The target is a DNA mismatch repair protein from an unclassified member of the Caudoviricetes.

Target sequence: MDIRSKVFETVENAVNNDKRYNEYFIIVRGDGFYYVVGKDAITLRLILDLNSCKDMVSFASDKLDEILSKIIRNGFRVAIIPIK

Starting antibody Fv, with the heavy chain (HC) and light chain (LC) each numbered sequentially: VH: QVQLTESGPGLVAPSQSLSITCTVSGFSLEGYNFHWVRQPPGKGLEWLVVIFILGRALYNSALKSRLSISKDNSKSQVFLKMNSLQTDDTAMYYCARGYDMAYWGQGTTLTVSS VL: DIELTQSPATLSVTPGDSVSLSCRASQSVIKYLHWYQQKSHESPRLLIKYVSKLASGIPSRFSGSGSGTDFTLSINSVETEDFGMYFCQQTFSYPITFGGGTKLEIK

Predicted starting complex, target first:
Amino acid sequence: MDIRSKVFETVENAVNNDKRYNEYFIIVRGDGFYYVVGKDAITLRLILDLNSCKDMVSFASDKLDEILSKIIRNGFRVAIIPIK
Amino acid sequence: QVQLTESGPGLVAPSQSLSITCTVSGFSLEGYNFHWVRQPPGKGLEWLVVIFILGRALYNSALKSRLSISKDNSKSQVFLKMNSLQTDDTAMYYCARGYDMAYWGQGTTLTVSS
Amino acid sequence: DIELTQSPATLSVTPGDSVSLSCRASQSVIKYLHWYQQKSHESPRLLIKYVSKLASGIPSRFSGSGSGTDFTLSINSVETEDFGMYFCQQTFSYPITFGGGTKLEIK
């Protein structure tokens, strides 16, 4: 299963099994990278002033603090979950 | 008391431009996201745009070339500008607060007719 | 765009009846599906978020279920104040979209 499918499945399982995630901006933690998919990816690309409508974003682990700060300042509550 | 109140010109001619205003009270505008949604007479709801807290916006791609959203925190107002109006833009226009869209204004009617 | 298809288009019932309204998504929205009520000449009112979470002030006779592509709003013992339009909404993907609605009317 490719990385995109694993990340989408991870988010789907989290949202289905834990109501707290319903209202969160979800970041998936992988090896050396973080991933965002779906609506949250489109939102993140807009927040980062990126010119794309792709429904997946990845970023290196050393960018987390910078990116997380921008998401929070846009009024989102953030959850970080491990890839499964 | 959380209140959102839409206002606009009511009647406009085709090909014109307009601005519709959402004025808020009972809370600070700068703490929330805002949406515009329209409803043609007797029809369903169409989402138009969201403006995020820091001022960036995401538009419905079907209307993106004709829409512009902005806000003025000091006036407690959110603005929707529409260009190149057509008769099928006739609708009730609502603003809604928050990511969950739990608070709505009463709406303002726009009629586009020659 | 994710299309939401509501059925039936109209439900005619007597107060006290229990009813179920259907919403089907053209692709999975997981649990990012919400329900609104709209009475004549009023703005939409949020009833249920994330399939099954009642919004503030909504009576417990309203409930929701489903996941993925198939969702149901249920009203246990319809009251006269419940007549009006009901819309589902998805927030899984942009653009945010609404269903075409189900009209709940008195028989």

Every structure and outcome described here is a computed view of the interface, and none comes from an experiment.

## HC L54V/LC K49S

In the starting design, HC Leu54 in CDR-H2 rests against target Arg73 and Asn74, while the framework residue LC Lys49 forms a salt bridge with target Glu23. Given HC L54V/LC K49S, the model expects greatly diminished binding. The variant cannot be placed reliably on the target, so its contacts are unknown. Either the shorter side chain or the lost charge could be responsible, and the starting design is retained.

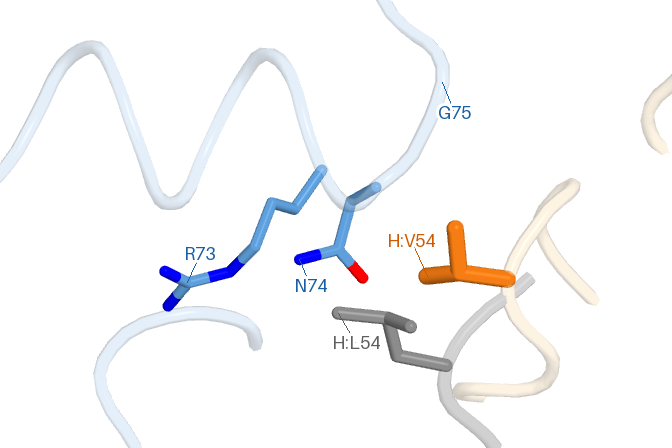
HC L54V is shown near target Arg73, Asn74 and Gly75, with the old side chain in gray, the new one in orange and the target residues in blue. Throughout, dashed lines are the polar contacts of just the one model drawn; the text counts only contacts that most of the models share.

## HC A57T/LC I30G

HC Ala57 in CDR-H2 only grazes target Leu46, whereas LC Ile30 in CDR-L1 lies against target Glu12 and Val15. In short, HC A57T/LC I30G is predicted to bind far worse than the starting design, and it is set aside. Again no dependable arrangement emerges. Glycine removes a hydrophobic contact and may loosen the loop, although the threonine could also contribute.

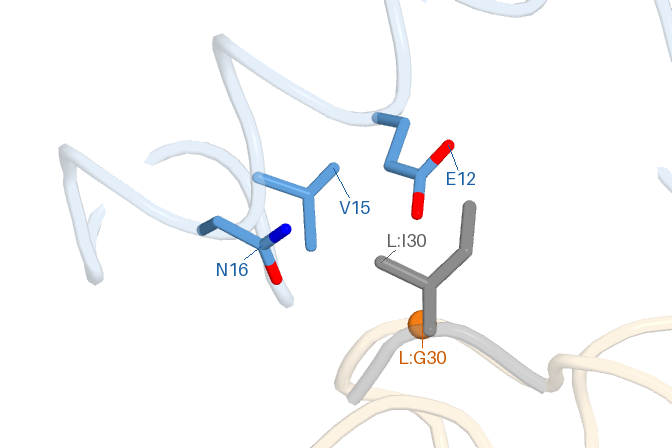
LC I30G is shown near target Glu12, Val15 and Asn16, with the variant laid onto the earlier design's pose.

## HC R56L/LC K31N

HC Arg56 in CDR-H2 contacts target Leu46 and Asp49, and LC Lys31 in CDR-L1 contacts target Asn16. For the HC R56L/LC K31N variant, the modelled interface binds far better, making this the best design so far.

HC Leu56 settles against target Leu46 and Ile47. LC Asn31 touches target Val15 and forms hydrogen bonds with its backbone and with target Asn22. CDR-L1 also reaches target Phe8, while some contacts elsewhere lapse, including that of HC Tyr99 with target Phe76. Leucine plausibly suits the hydrophobic patch better than arginine, and asparagine finds polar partners, but their contributions cannot be separated.

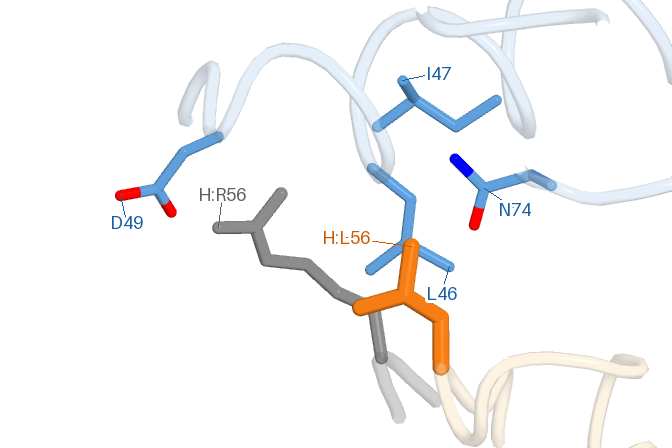
HC R56L is shown with target Leu46, Ile47, Asp49 and Asn74.

## HC F52Y

HC Phe52 in CDR-H2 sits against target Thr43, Leu46 and Phe76. When binding is assessed for HC F52Y, the variant is predicted to bind about as strongly as the best design so far, and it is not adopted. Tyrosine keeps only the contact with target Phe76, which HC Leu56 now also touches. The loop seems to accommodate the hydroxyl by redistributing its contacts.

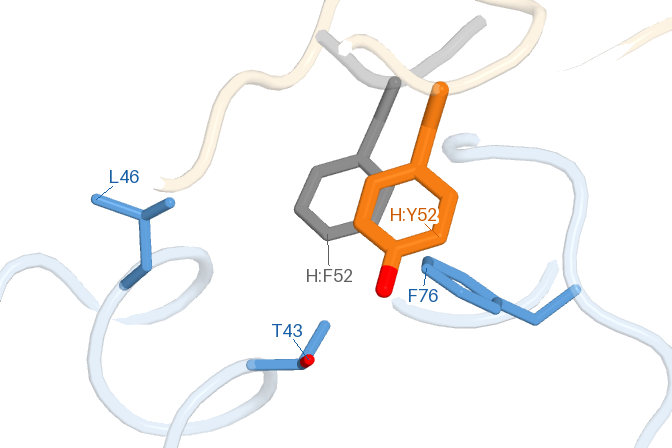
HC F52Y is shown with target Thr43, Leu46 and Phe76.

## HC Y99H

HC Tyr99 in CDR-H3 now lies against target Lys39 and forms a hydrogen bond with it. What HC Y99H produces is essentially unaltered predicted binding, so tyrosine stays. Histidine bonds to target Glu23 instead, suggesting an exchange of polar interactions of similar value.

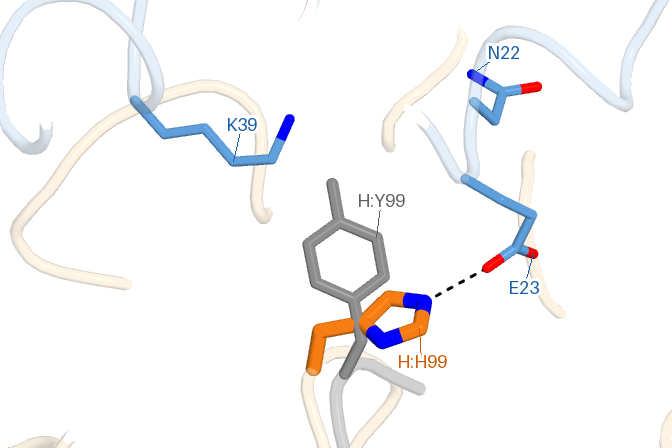
HC Y99H is shown with target Asn22, Glu23 and Lys39.

## LC F92V/S93K

In CDR-L3, LC Phe92 contacts target Phe8 and Gly38 and shares a backbone-to-backbone hydrogen bond with target Lys39. LC Ser93 brushes target Gly38, Lys39 and Ile42. For LC F92V/S93K, the computed result is a large loss of binding relative to the best design so far, and both mutations are discarded.

LC Val92 only skims target Lys39, and LC Lys93 makes marginal contact with target Lys39 and Asp55. CDR-L1 also loses its hold on target Phe8. Valine is probably too small to replace the ring, and the new lysine may be unwelcome beside the target's own positive charge.

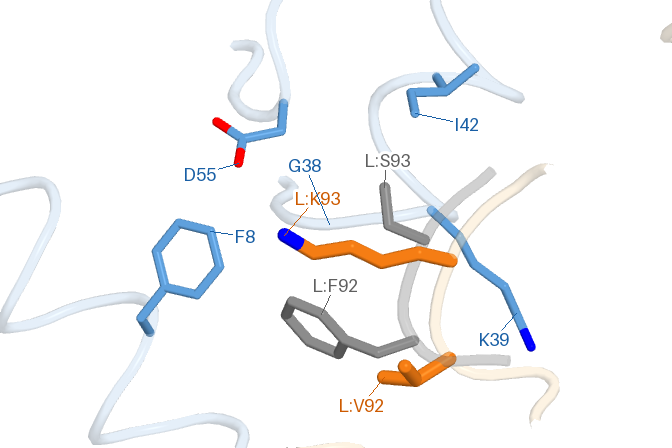
LC F92V/S93K is shown with target Phe8, Gly38, Lys39, Ile42 and Asp55.

## HC L56G

HC Leu56 covers target Leu46 and Ile47. Given HC L56G, the model expects sharply diminished binding, and leucine is kept. Glycine retains only a faint contact with target Leu46. This single mutation shows that the position matters in the predictions, probably because leucine buries hydrophobic surface, though glycine's flexibility may add to the cost.

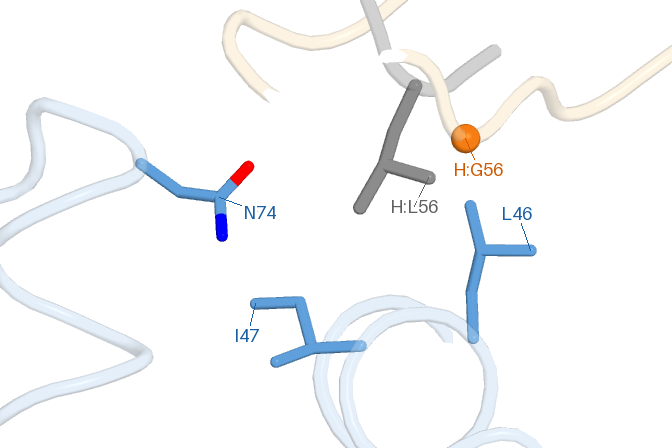
HC L56G is shown with target Leu46, Ile47 and Asn74.

## HC Y99Q/LC T91S

Both positions face target Lys39: HC Tyr99 forms a hydrogen bond with it, and LC Thr91 in CDR-L3 just reaches it. In brief, HC Y99Q/LC T91S is predicted to bind better, and both mutations are carried forward. HC Gln99 lightly touches target Asn22, Glu23 and Lys39, while LC Ser91 remains at the fringe of that lysine. These contacts do not explain the gain, and relief of crowding by the smaller side chains is only a conjecture.

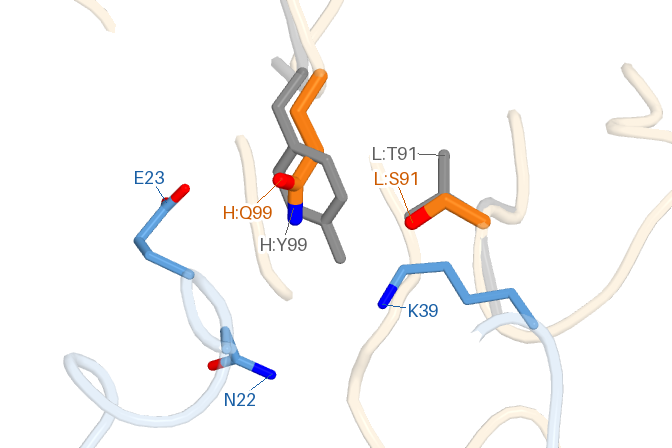
HC Y99Q/LC T91S is shown with target Asn22, Glu23 and Lys39.

## HC L56Q

HC Leu56 still rests on target Leu46 and Ile47. For the HC L56Q variant, the modelled interface binds worse, so leucine remains. Glutamine holds target Leu46 but loses Ile47, and new CDR-H2 contacts with target Asn74 do not make up the difference. The penalty is milder than with glycine, consistent with a site that favors both moderate bulk and nonpolar character.

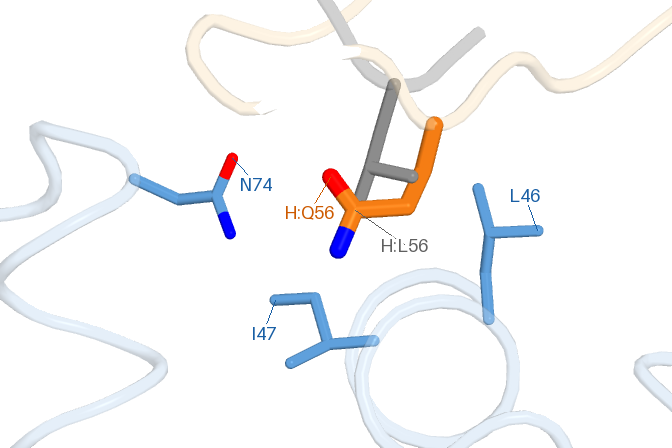
HC L56Q is shown with target Leu46, Ile47 and Asn74.

## LC S93Q

LC Ser93 makes only glancing contacts with target Gly38, Lys39, Ile42 and Asp55. Assessed against the best design so far, LC S93Q is predicted to bind far less strongly, and it is dropped. Glutamine grazes target Lys39 and Ile42, and LC Ile30 loses contact with target Phe8. Together with the earlier lysine variant, this suggests that a long side chain fits poorly here, although the contacts alone hardly account for so large a loss.

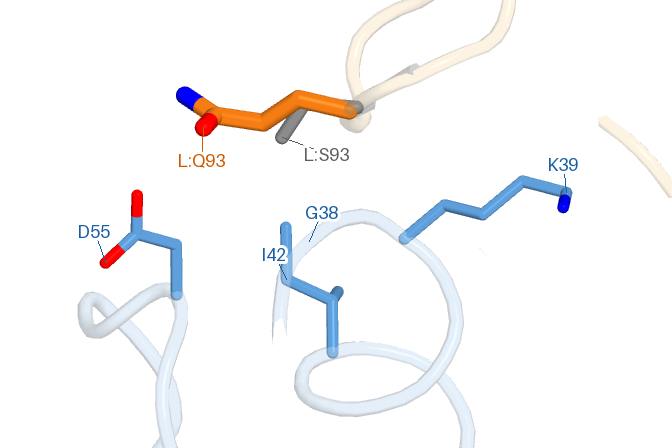
LC S93Q is shown with target Gly38, Lys39, Ile42 and Asp55.

## LC K53T

LC Lys53 in CDR-L2 forms a salt bridge with target Glu23 in the starting design, but has no consistent partner in the best design so far. What LC K53T produces is tighter predicted binding, and the mutation is adopted.

LC Thr53 forms a hydrogen bond with target Lys19, where a short, neutral hydroxyl side chain is plausibly a better neighbor than another lysine. Distant shifts may also contribute. HC Gln99 bonds to the backbone of target Asn22, LC Ile30 reaches target Val11, and HC Leu54 trades target Arg73 for Gly75, while HC Phe52 releases target Thr43 and Leu46.

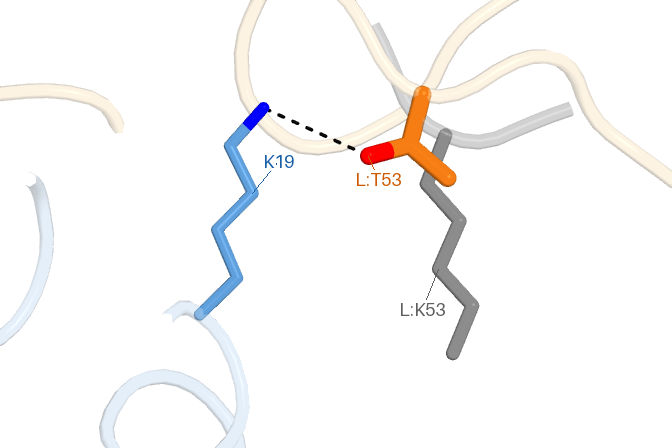
LC K53T is shown with target Lys19.

## HC L54E/L58A

In CDR-H2, HC Leu54 lies against target Asn74 and Gly75, and HC Leu58 against target Leu46. For HC L54E/L58A, the computed result is a large loss of binding, and both leucines are kept. HC Glu54 holds only target Asn74, HC Ala58 scarcely reaches target Leu46, and LC Tyr32 loses target Lys39. Reduced hydrophobic contact and the cost of partly burying a carboxylate are both plausible causes.

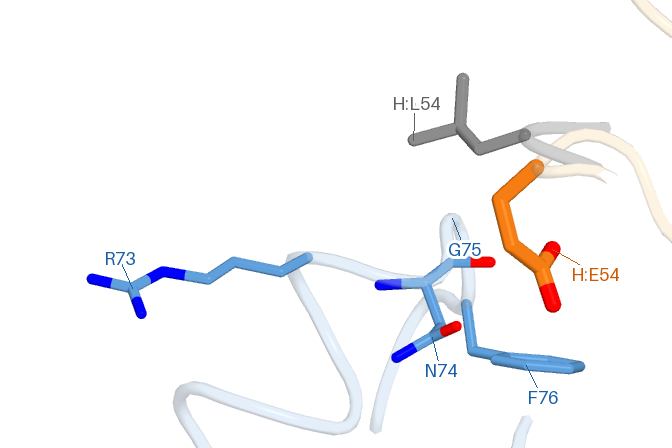
HC L54E is shown with target Arg73, Asn74, Gly75 and Phe76.

## HC L56Y/LC Y32W

HC Leu56 now contacts target Leu46, Ile47 and Phe76, while LC Tyr32 in CDR-L1 contacts target Val15, Asn22 and Lys39. Given HC L56Y/LC Y32W, the model expects greatly diminished binding, and the variant is set aside.

HC Tyr56 keeps target Leu46 but exchanges Ile47 and Phe76 for Asn74. LC Trp32 gives up target Lys39, adds Val11 and bonds to the backbone of Asn22, which loses its bond to HC Gln99. The tyrosine may fit the hydrophobic patch poorly, but this variant alone cannot assign the loss to either mutation.

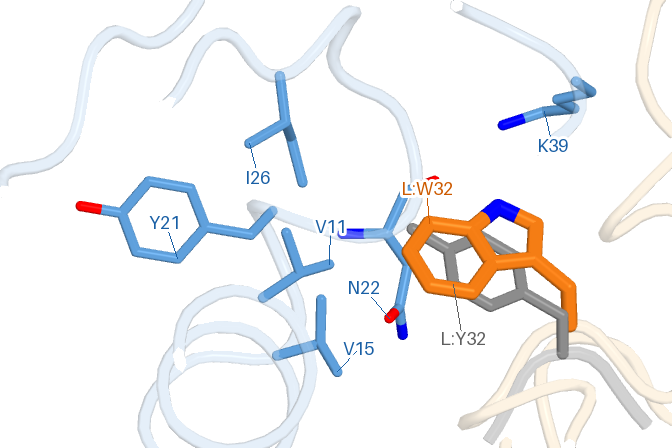
LC Y32W is shown with target Val11, Val15, Tyr21, Asn22, Ile26 and Lys39.

## HC L58M/LC Y32W

HC Leu58 touches target Leu46, and LC Tyr32 touches target Val15, Asn22 and Lys39. Put briefly, HC L58M/LC Y32W is predicted to leave binding about the same, and it is not carried forward. Methionine adds target Ile42 and Thr43, and tryptophan adds target Val11 and Ile26, so broader contact need not bring a benefit. Since tryptophan is tolerated here, HC L56Y becomes the likelier cause of the preceding loss, unless methionine is masking a penalty.

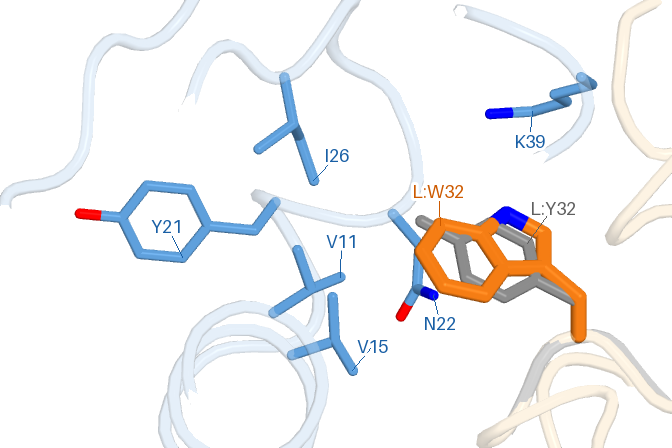
LC Y32W is shown in this variant with target Val11, Val15, Tyr21, Asn22, Ile26 and Lys39.

## HC I53V

HC Ile53 in CDR-H2 makes only a slight contact with target Gly75. For the HC I53V variant, the modelled interface binds worse, and isoleucine stays. Valine brushes target Asn74, and HC Leu54 shifts from target Gly75 to Arg73. Hydrogen bonds from HC Gln99 to target Asn22 and from LC Tyr50 to target Glu23 disappear. Isoleucine may therefore act indirectly, by helping to position the loop.

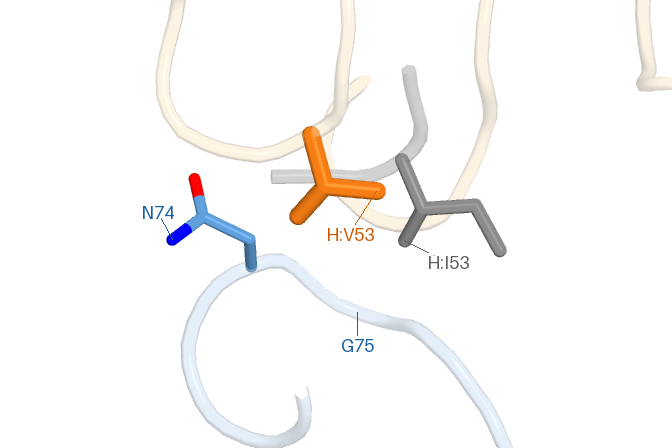
HC I53V is shown with target Asn74 and Gly75.

## HC L54H/LC Y50N

HC Leu54 contacts target Asn74 and Gly75. LC Tyr50 in CDR-L2 lies across target Lys19, Asn22 and Glu23, forming a hydrogen bond with the glutamate and, through its own backbone, with the lysine. When HC L54H/LC Y50N is assessed, it is predicted to bind about as strongly as the best design so far, and it is not adopted.

Histidine keeps only target Asn74, while asparagine loses target Glu23 but preserves the other contacts. The lost interactions may be dispensable, or the mutations may offset each other.

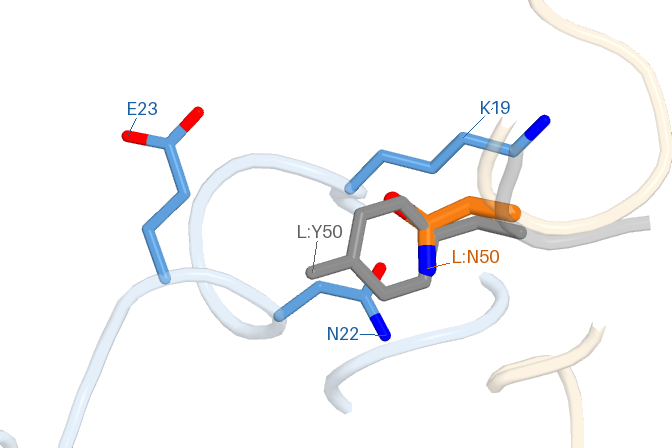
LC Y50N is shown with target Lys19, Asn22 and Glu23.

## The final design and the target's preferences

The best design overall carries HC R56L/Y99Q and LC K31N/K53T/T91S. It is predicted to bind far better than the starting design, and its interface is modelled with confidence.

Final sequence: VH: QVQLTESGPGLVAPSQSLSITCTVSGFSLEGYNFHWVRQPPGKGLEWLVVIFILGLALYNSALKSRLSISKDNSKSQVFLKMNSLQTDDTAMYYCARGQDMAYWGQGTTLTVSS VL: DIELTQSPATLSVTPGDSVSLSCRASQSVINYLHWYQQKSHESPRLLIKYVSTLASGIPSRFSGSGSGTDFTLSINSVETEDFGMYFCQQSFSYPITFGGGTKLEIK

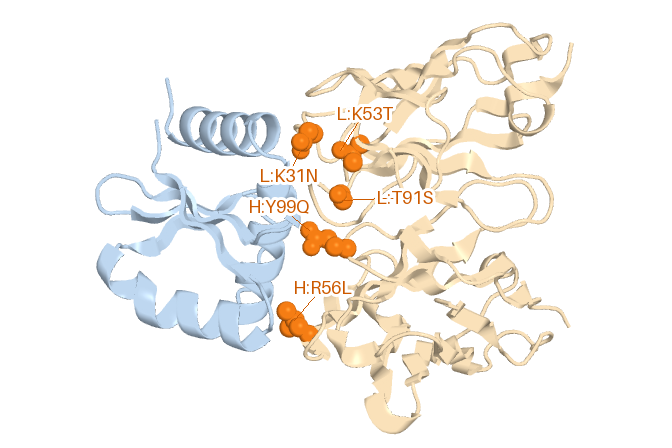
The whole final complex is shown with the target in pale blue, the binder in pale orange and the side chains that differ from the start as orange spheres.

The predictions favor a binder that covers target Leu46, Ile47 and Phe76 with nonpolar CDR-H2 side chains. The clearest preference is for leucine at HC 56, supported by an aromatic ring at HC 52 and leucine or methionine at HC 58. Isoleucine is preferred to valine at HC 53, and HC Leu54 extends the contact to target Asn74 and Gly75.

On the light chain, the favored design places LC Ile30 and an aromatic residue at LC 32 against the target helix bearing Val11 and Val15. LC Phe92 and the unvaried LC Tyr94 cover target Phe8, Gly38, Lys39 and Ile42. Around target Lys19 and Asn22, the predictions favor neutral hydrogen-bonding residues, namely LC Thr53, LC Asn31 and HC Gln99, although only the threonine is tested alone.

The predictions argue against glycine or glutamine at HC 56 and against a long side chain in place of LC Ser93. Less certainly, because the evidence comes from paired mutations, they also disfavor arginine or tyrosine at HC 56, glutamate at HC 54, and trimming the hydrophobic side chains at LC 30, LC 92 or HC 58.